# Editing a minibinder against a bacterial acyl-CoA thioesterase

The starting design is a 74-residue minibinder that lays a helix and a strand against its target, a bacterial acyl-CoA thioesterase. Every structure and binding outcome described here is computed, not measured.

Target sequence: MALPAKPVCESAINDQTAIVFPNDINVIGTLYGGRAMEMADEVAAIVAKRHSGVTCVTLGIDSVRFLAPARHGDILIFKAAVNRVWRTSMEVGMKILADDFHTMQRKHIVSAYFTFVGVDANMKPVELPQVIPQTDEEKRRFEQADERRKARMAVAR

Starting binder sequence: SEMEERKEILRSFFRARVAIFNRYKGYGVDLWPGKVTLVQKGKDYTLEFTLDADEDDWEKVEEKLLEKFEEKYS

A model of the two together, with the target as the first chain:
């Protein structure tokens, strides 16, 4: 029996926040790229879990763009949603914004795409519910996800 | 310098990316592509790589990737 499809918005995260603390910055005073990715992976995994209802493992992170730095005291805003589901895998799109500590002006600092596979208790892949894109933007992300998958599948084995 | 700043961001990203890869490499994916772009002053600075499940000297890989990155954008 096929699993019911779910709207993109049902699992999406639009406003998970974190503060950039002194332990998160490098010697030049900006947020470590690796720390940003660790936090993003956690947020994306929550989206994947909400959508699938099962344990999800991160297979890859690709097309990462660091658009602007974040600094100590900035407020990070994580936005993540499922772009597309194949059979046992899905792509979660990630956008990170930062509100400047002093001005509270908001900037887009990171975009990235996470590939997850859903697994059972034996770490075997399981079939996932499909996603229903509803807005024009969700539909565009759904269609664009195939190009990224083609590039991944040309290398991954 | 700006080059050292770029390398620091990329080094940190690469280490986190490797940690995630190593957490799940026993899942059966032997190779995985990676691409990261820094956008600074209207220019793109890109590092491309492939993570290999058989790799066990990630510091050497990191050093070599950053050397190539520096050569490309020097």
């Amino acid at each position: 029996m096929a699993l019911p499809a779910k709207p993109v918005c049902e699992s999406a995260i639009n406003d998970q926040t974190a503060i950039v603390f002194p332990n998160d910055i490098n010697v030049i005073g900006t947020l470590y790229g690796g720390r940003a990715m660790e936090m993003a992976d956690e947020v994306a995994a929550i989206v994947a879990k909400r959508h699938s209802g099962v344990t999800c493992v991160t297979l890859g992170i690709d097309s990462v763009r660091f658009l602007a730095p974040a600094r100590h005291g900035d407020i990070l805003i994580f936005k993540a949603a499922v772009n597309r589901v194949w059979r046992t895998s899905m792509e979660v799109g990630m956008k990170i914004l930062a509100d400047d500590f002093h001005t509270m002006q908001r900037k887009h600092i990171v975009s990235a795409y996470f590939t997850f596979v859903g697994v059972d208790a034996n770490m075997k892949p399981v079939e996932l519910p499909q996603v229903i894109p509803q807005t024009d933007e969700e539909k565009r992300r759904f269609e664009q996800a195939d190009e990224r998958r083609k590039a991944r599948m040309a290398v991954a084995r | 310098s700006e080059m050292e700043e770029r390398k620091e961001i990329l080094r940190s990203f690469f280490r986190a990316r490797v940690a995630i890869f190593n957490r799940y490499k026993g899942y059966g994916v032997d190779l995985w592509p990676g691409k990261v772009t820094l956008v600074q002053k209207g220019k793109d600075y890109t590092l491309e790589f492939t993570l290999d499940a058989d790799e066990d000297d990630w510091e050497k890989v990191e050093e070599k990737l950053l050397e190539k990155f520096e050569e490309k954008y020097s």

On the binder's first helix, Phe13 rests against target Met37, Val64 and Phe66, Arg17 reaches target Gly60 and Ile61, and Arg23 forms a salt bridge with target Asp41. Binder Tyr27, in the following loop, covers a hydrophobic patch, and binder Trp32 lies over target Leu59 and Gly60. Binder residues 35, 37 and 39 pair through their backbone with the target strand at Val64 and Phe66. The starting design is the first lead.

## Design 1: P33L/T37W

It would seem that P33L/T37W leaves predicted affinity for the target far lower, and the edits are dropped. In the current lead, binder Pro33 touches target Val155, while binder Thr37 pairs with the target strand and lies against its Arg65. The variant cannot be placed reliably. Added bulk may disturb the strand pairing, but neither edit is tested alone.

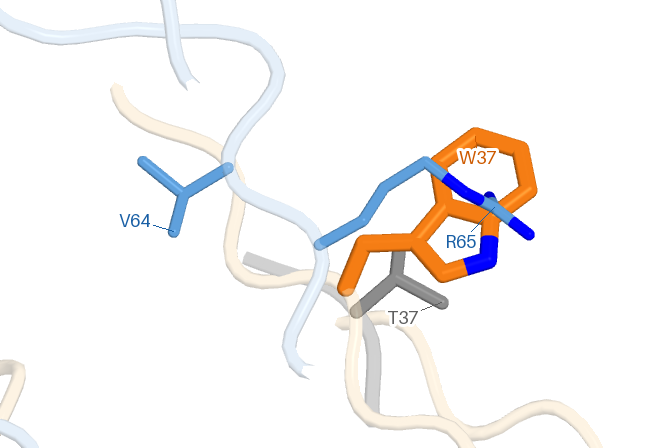
T37W is laid onto the earlier pose near target Val64 and Arg65, with the old side chain gray, the new one orange and target residues blue. Throughout, dashed lines are the polar contacts of just the one model drawn; the text follows the consensus of the predictions, so the two can differ.

## Design 2: G34R

Predicted binding after G34R is much worse than that of the current lead, which stands. Binder Gly34, in the first strand, has no consistent contact. Arginine reaches target Gly60, Ile61 and Asp62 and hydrogen-bonds to the Ile61 backbone, while binder Arg17 loses target Gly60. Two long, positive side chains now seek the same site, so crowding or repulsion may outweigh the new contacts.

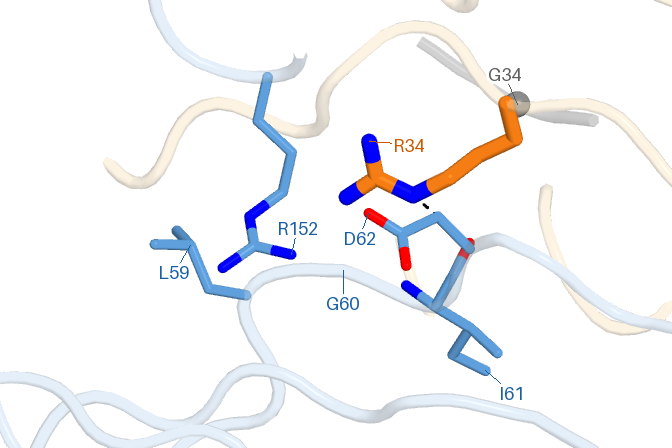
G34R is shown with target Gly60, Ile61 and Asp62.

## Design 3: E5D/Y27D

E5D/Y27D likely disfavors complex formation strongly, according to the prediction, and is discarded. Binder Glu5 had touched target Ile28, and binder Tyr27 had covered target Leu59, Val117, Val119, Met123 and Pro125. No dependable pose emerges. A small, charged aspartate is a poor substitute for a ring on so nonpolar a surface, although shortening Glu5 may also contribute.

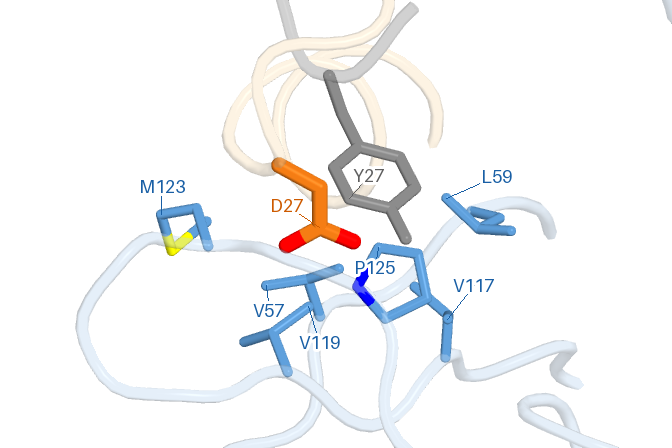
Y27D is laid onto the earlier pose near target Leu59, Val117, Val119 and Met123.

## Design 4: D30E/W32Y

D30E/W32Y enters as a predicted regression from the current lead and is not kept. Binder Trp32 spans target Leu59, Gly60, Thr115, Arg152 and Ala156, whereas the smaller tyrosine retains only Leu59. In the binder's loop, Glu30 loses the faint contact Asp30 had with target Arg157. Reduced coverage is a plausible cause, but the two edits cannot be separated here.

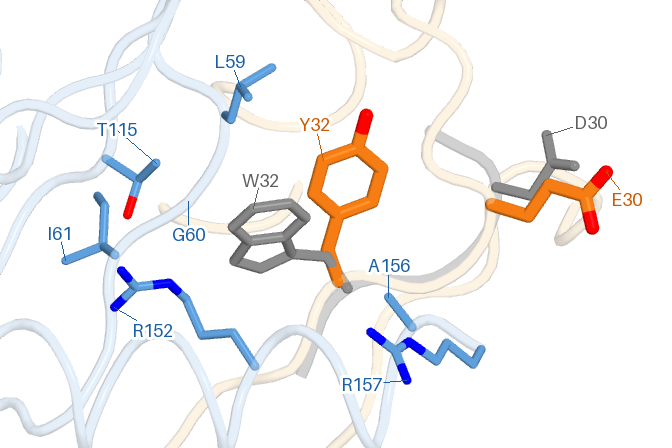
W32Y and D30E are shown with target Leu59, Thr115, Arg152 and Arg157.

## Design 5: V29F/D44E

It would seem that V29F/D44E leaves predicted affinity higher, and this design becomes the current lead. Binder loop residue 29 trades a glancing contact with target Arg157 for one with Leu59, a nonpolar neighbor that suits phenylalanine. Glu44, on the binder's third strand, preserves the salt bridge to target Arg65. Binder Tyr27 and Trp32 lose some packing, so the contacts do not readily explain the gain.

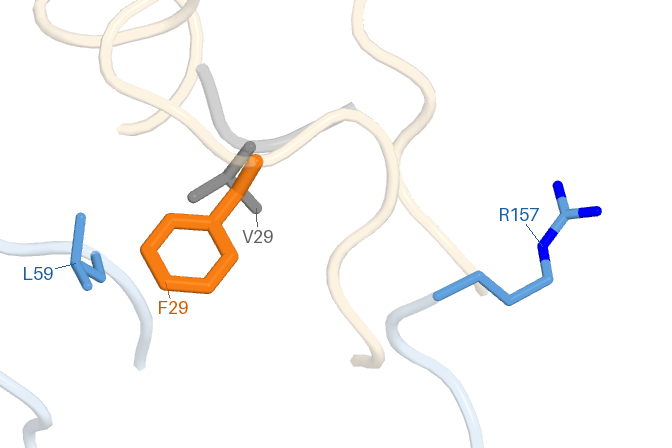
V29F is shown with target Leu59 and Arg157.

## Design 6: R17M/P33A/G34R/K60E

Predicted binding after R17M/P33A/G34R/K60E is better than that of the current lead, and all four edits carry forward. Binder Met17 lies against target Met37 and Ile61, a good match for a flexible, nonpolar side chain. Binder Ala33 gives up proline's contacts with target Arg152 and Val155, and Arg34 brushes target Ile61 and Asp62. Binder position 60 stays off the interface, while Phe29 gains target Val57 and Val117.

G34R was costly in Design 2. Removing Arg17 may make room for it here, though other changes accompany that swap.

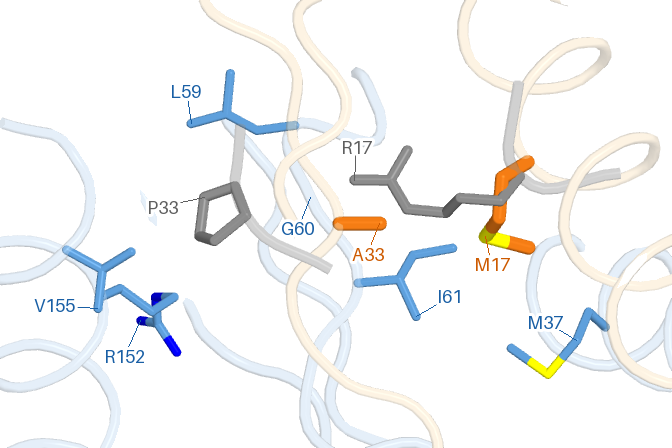
R17M and P33A are shown with target Met37, Ile61, Arg152 and Val155.

## Design 7: F21R/D30P

F21R/D30P likely favors complex formation in the model, and the design becomes the current lead. On the binder's helix, Arg21 loses the marginal contact Phe21 had with target Leu59. Binder Pro30 only grazes target Thr58 and Leu59, but nearby Tyr27 gains target Val57 and Val119. Proline restricts the backbone and may steady the loop, while arginine tolerates solvent well. Either edit could be responsible.

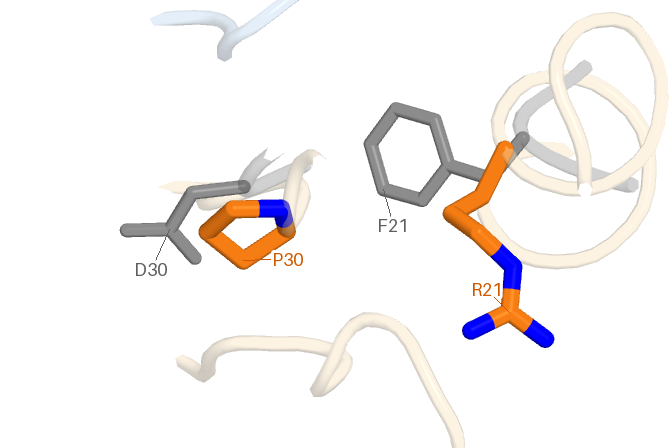
D30P and F21R are shown with the old binder laid onto the new pose and no target residue close enough to draw.

## Design 8: F13Y/I20F/Y27P/V36I

F13Y/I20F/Y27P/V36I registers as a large predicted regression, so the current lead stays. Binder Pro27 loses tyrosine's hold on target Val57, Val119 and Met123. Binder Tyr13 loses target Val64, and Ile36 loses target Phe66 and scarcely reaches Val64. Binder Phe20 gains target Met37, Glu38 and Ile61 but leaves Thr58. Weaker packing at both hydrophobic patches probably contributes, although no single edit can be blamed.

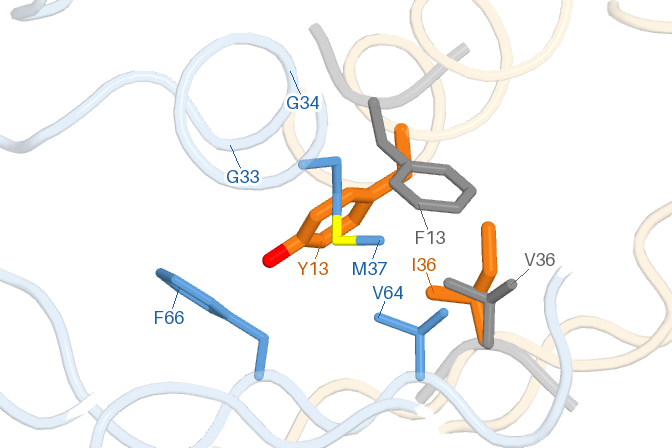
F13Y and V36I are shown with target Met37, Val64 and Phe66.

## Design 9: A19V

It would seem that A19V leaves predicted affinity about where it was, and the edit is not adopted. Ala19, on the binder's helix, has no steady partner. Valine reaches target Glu38, but binder Ala16 loses that same residue. The exchange may simply cancel out, and a nonpolar side chain has little to offer a carboxylate.

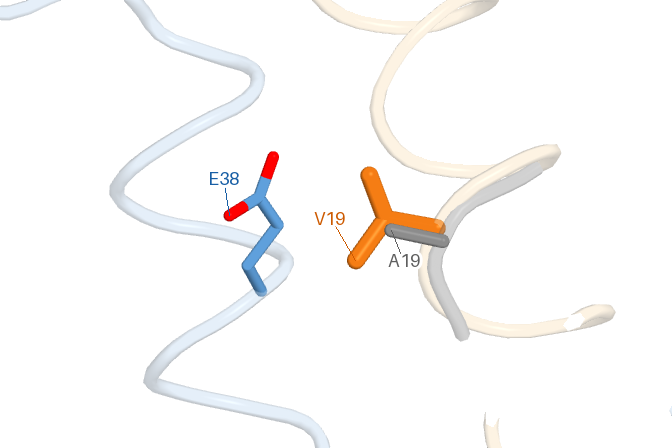
A19V is shown with target Glu38.

## Design 10: W32Y/L38I

Predicted binding after W32Y/L38I is on par with that of the current lead, which is retained. Like tryptophan, binder Tyr32 pairs through its backbone with target Leu59 and Ile61 and covers Leu59, Gly60 and Arg152. It also hydrogen-bonds to target Thr115 and Arg152, while binder Ile38 sits more firmly against target Phe66. The contrast with Design 4 suggests that tyrosine's fit depends on its surroundings.

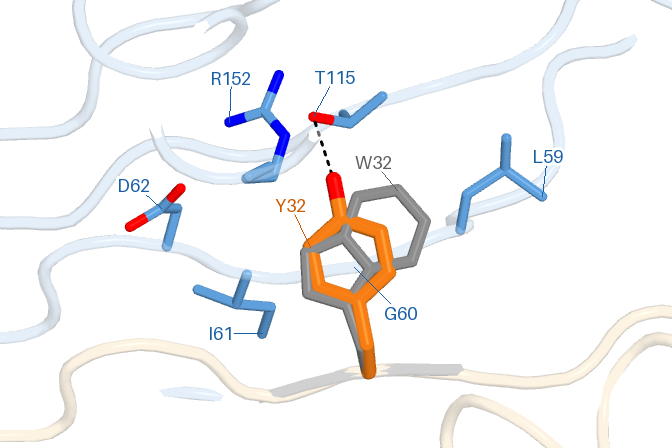
W32Y is shown with target Leu59, Gly60, Thr115 and Arg152.

## Design 11: R23V/L31Y

R23V/L31Y likely disfavors complex formation sharply, as modelled, and is set aside. In the current lead, binder Arg23 forms salt bridges with target Asp41 and Glu42, and binder Leu31 rests on target Thr58. The variant has no trustworthy placement. Valine cannot pair with those acidic residues, and tyrosine may crowd the target strand, so either edit could be costly.

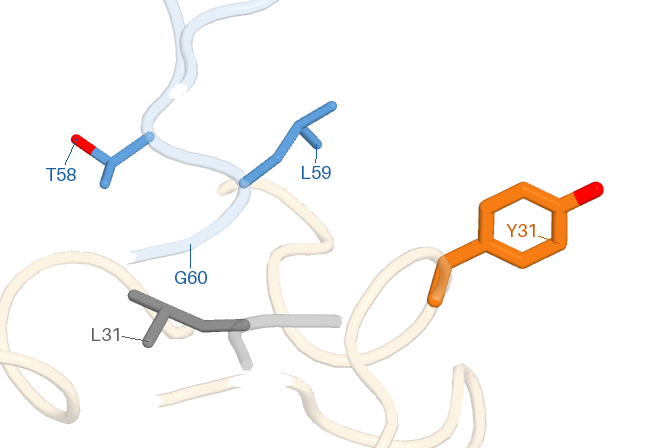
L31Y is laid onto the earlier pose near target Thr58, Leu59 and Gly60.

## Design 12: A16L/P30I/L38G/E44D

A16L/P30I/L38G/E44D counts as a large predicted regression and is not carried forward. The model finds no convincing pose. Binder Ala16 had fitted against target Gly34 and Glu38, where leucine may be too large. Replacing binder Pro30 and putting glycine at strand position 38 could loosen the fold, and E44D shortens the partner of target Arg65. These effects cannot be disentangled.

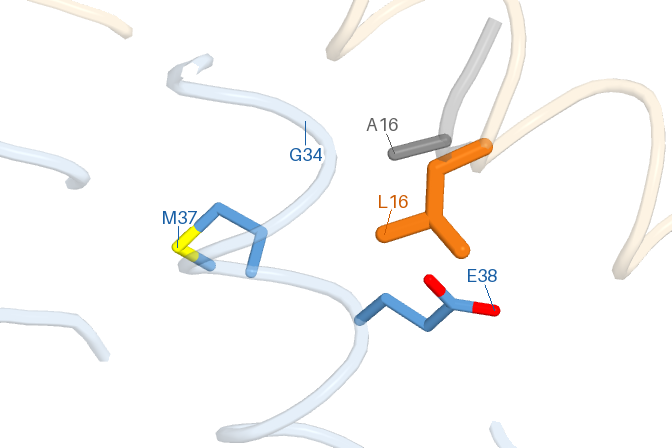
A16L is shown with target Gly34, Met37 and Glu38.

## Design 13: E8P/M17F/Y24H/L38V

It would seem that E8P/M17F/Y24H/L38V leaves predicted affinity lower, and the current lead is unchanged. Binder Phe17 loses methionine's contact with target Ile61. Pro8 may distort the binder's helix, and nearby Glu5 loses target Ile28. Binder His24 keeps target Val57 and adds a hydrogen bond to target Thr58, while Val38, like leucine, just brushes target Phe66. Any benefit from histidine appears to be outweighed.

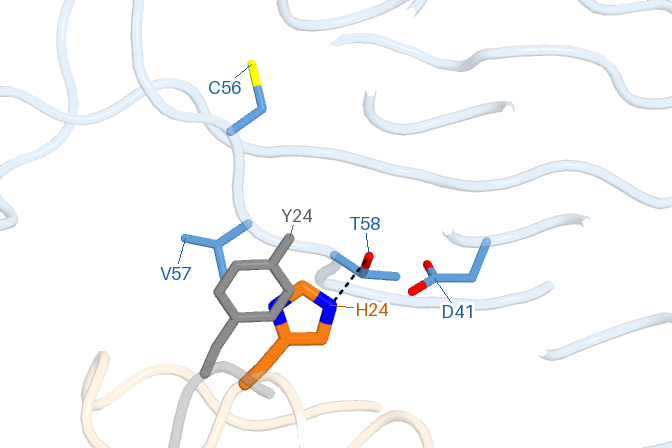
Y24H is shown with target Val57 and Thr58.

## Design 14: P30D/R34G

Predicted binding after P30D/R34G is worse than that of the current lead, so both reversions are dropped. By this stage, binder Arg34 pairs through its backbone with target Ile61 and Ser63, touches Arg152 and forms a salt bridge with Asp62. Glycine keeps only a light contact with Ile61. Binder Asp30 remains marginal, and Tyr27 loses target Val119. The result fits a useful role for Arg34, Pro30 or both.

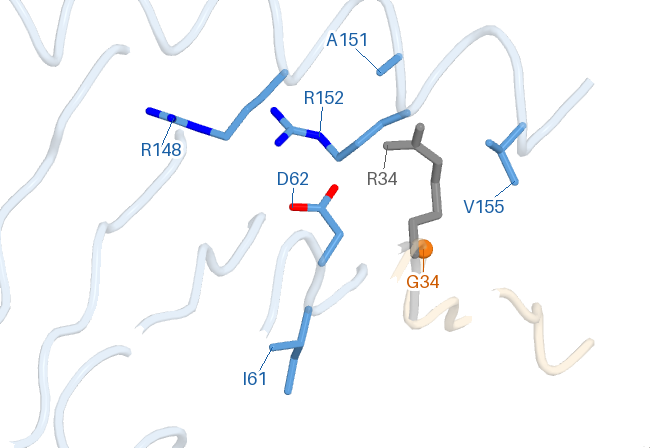
R34G is shown with target Ile61, Asp62 and Arg152.

## Design 15: L10F

L10F likely favors complex formation, by the prediction, and gives the new current lead. Neither leucine nor phenylalanine at this position in the binder's helix makes steady contact with the target, though binder Glu8 gains target Val27. The larger ring may improve the binder's own packing, but the contacts alone do not establish a cause.

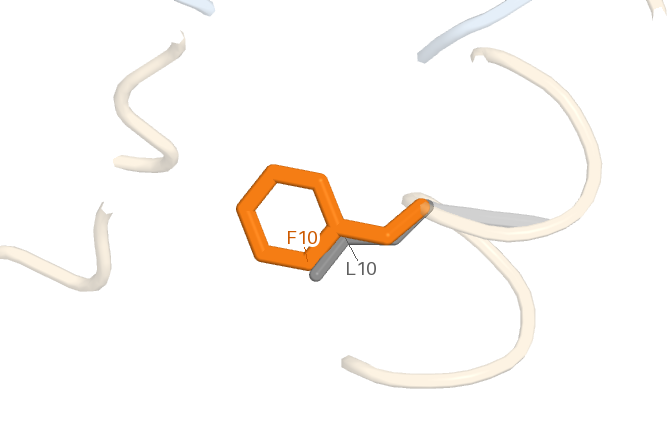
L10F is shown with no target residue close enough to draw.

## Design 16: E8K/L31I

E8K/L31I comes in with essentially no predicted change from the current lead, which stays. Binder Lys8 has a looser contact with target Val27, and Ile31 only skims target Thr58, Leu59 and Gly60. Binder Tyr27 loses target Val57 and Val119, while Tyr24 gains target Thr55 and Met123. These shifts may offset one another.

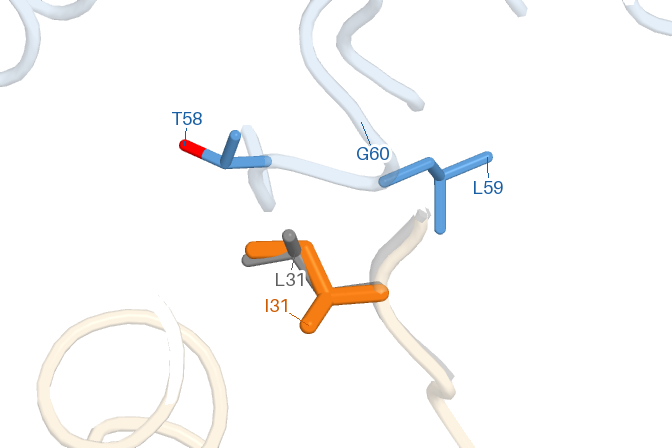
L31I is shown with target Thr58, Leu59 and Gly60.

## Design 17: M17Y

It would seem that M17Y leaves predicted affinity far lower, and the edit is rejected. Binder Met17 nestles against target Ile61, which tyrosine hardly reaches. Contacts with target Val27, Tyr32 and Val57 also disappear. Phenylalanine likewise lost Ile61 in Design 13, suggesting that a rigid ring cannot follow methionine's path into this site.

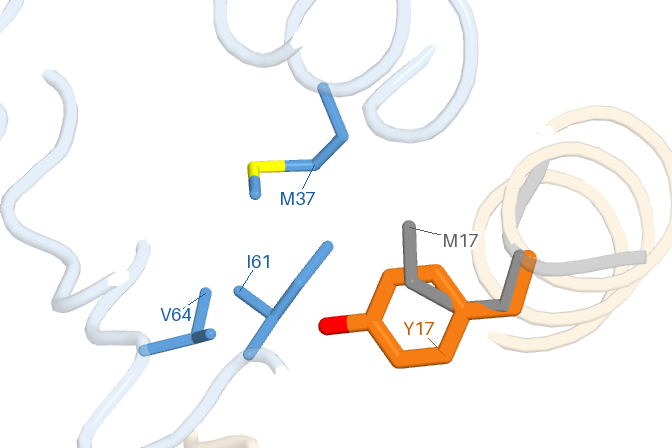
M17Y is shown with target Met37, Ile61 and Val64.

## The resulting binder

Design 15 is the best overall, with a confidently modelled interface and predicted binding far better than that of the start. It carries L10F/R17M/F21R/V29F/D30P/P33A/G34R/D44E/K60E.

Final binder sequence: SEMEERKEIFRSFFRAMVAIRNRYKGYGFPLWARKVTLVQKGKEYTLEFTLDADEDDWEEVEEKLLEKFEEKYS

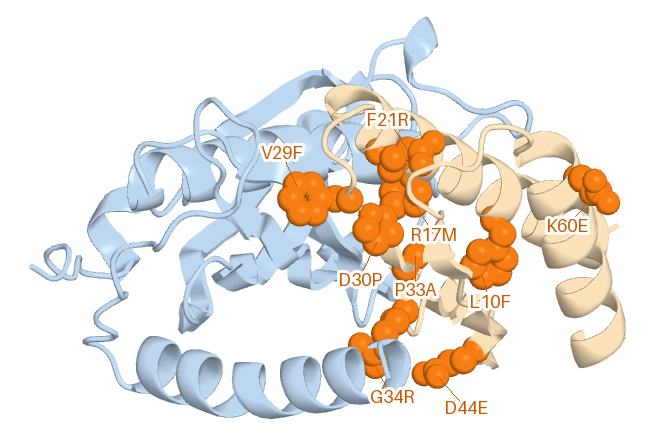
The whole final complex shows the target in pale blue, the binder in pale orange and side chains that differ from the start as orange spheres.

## What this target wants from a binder

The predictions favor backbone pairing along the target strand from Leu59 to Phe66, supplied by binder residues 32, 34, 35, 37 and 39, with nonpolar packing around it. Binder Phe13 and Val36 cover target Val64 and Phe66, while the rings of binder Tyr27 and Phe29 cover the patch around target Val57 and Val119. Binder position 32 suits tryptophan, or tyrosine in some settings. Flexible methionine is favored at binder position 17, with small Ala16 beside the target helix.

The favored designs also match charges: binder Arg23 with target Asp41 and Glu42, Arg34 with target Asp62, and Glu44 with target Arg65. Binder Phe10 helps without touching the target, and Pro30 may support the loop.

The clearest things to avoid are tyrosine at binder position 17 and adding Arg34 while Arg17 remains. Grouped edits also caution, less firmly, against removing the ring at binder position 27 or the charge at 23, enlarging 16 or 37, and placing proline within the first helix.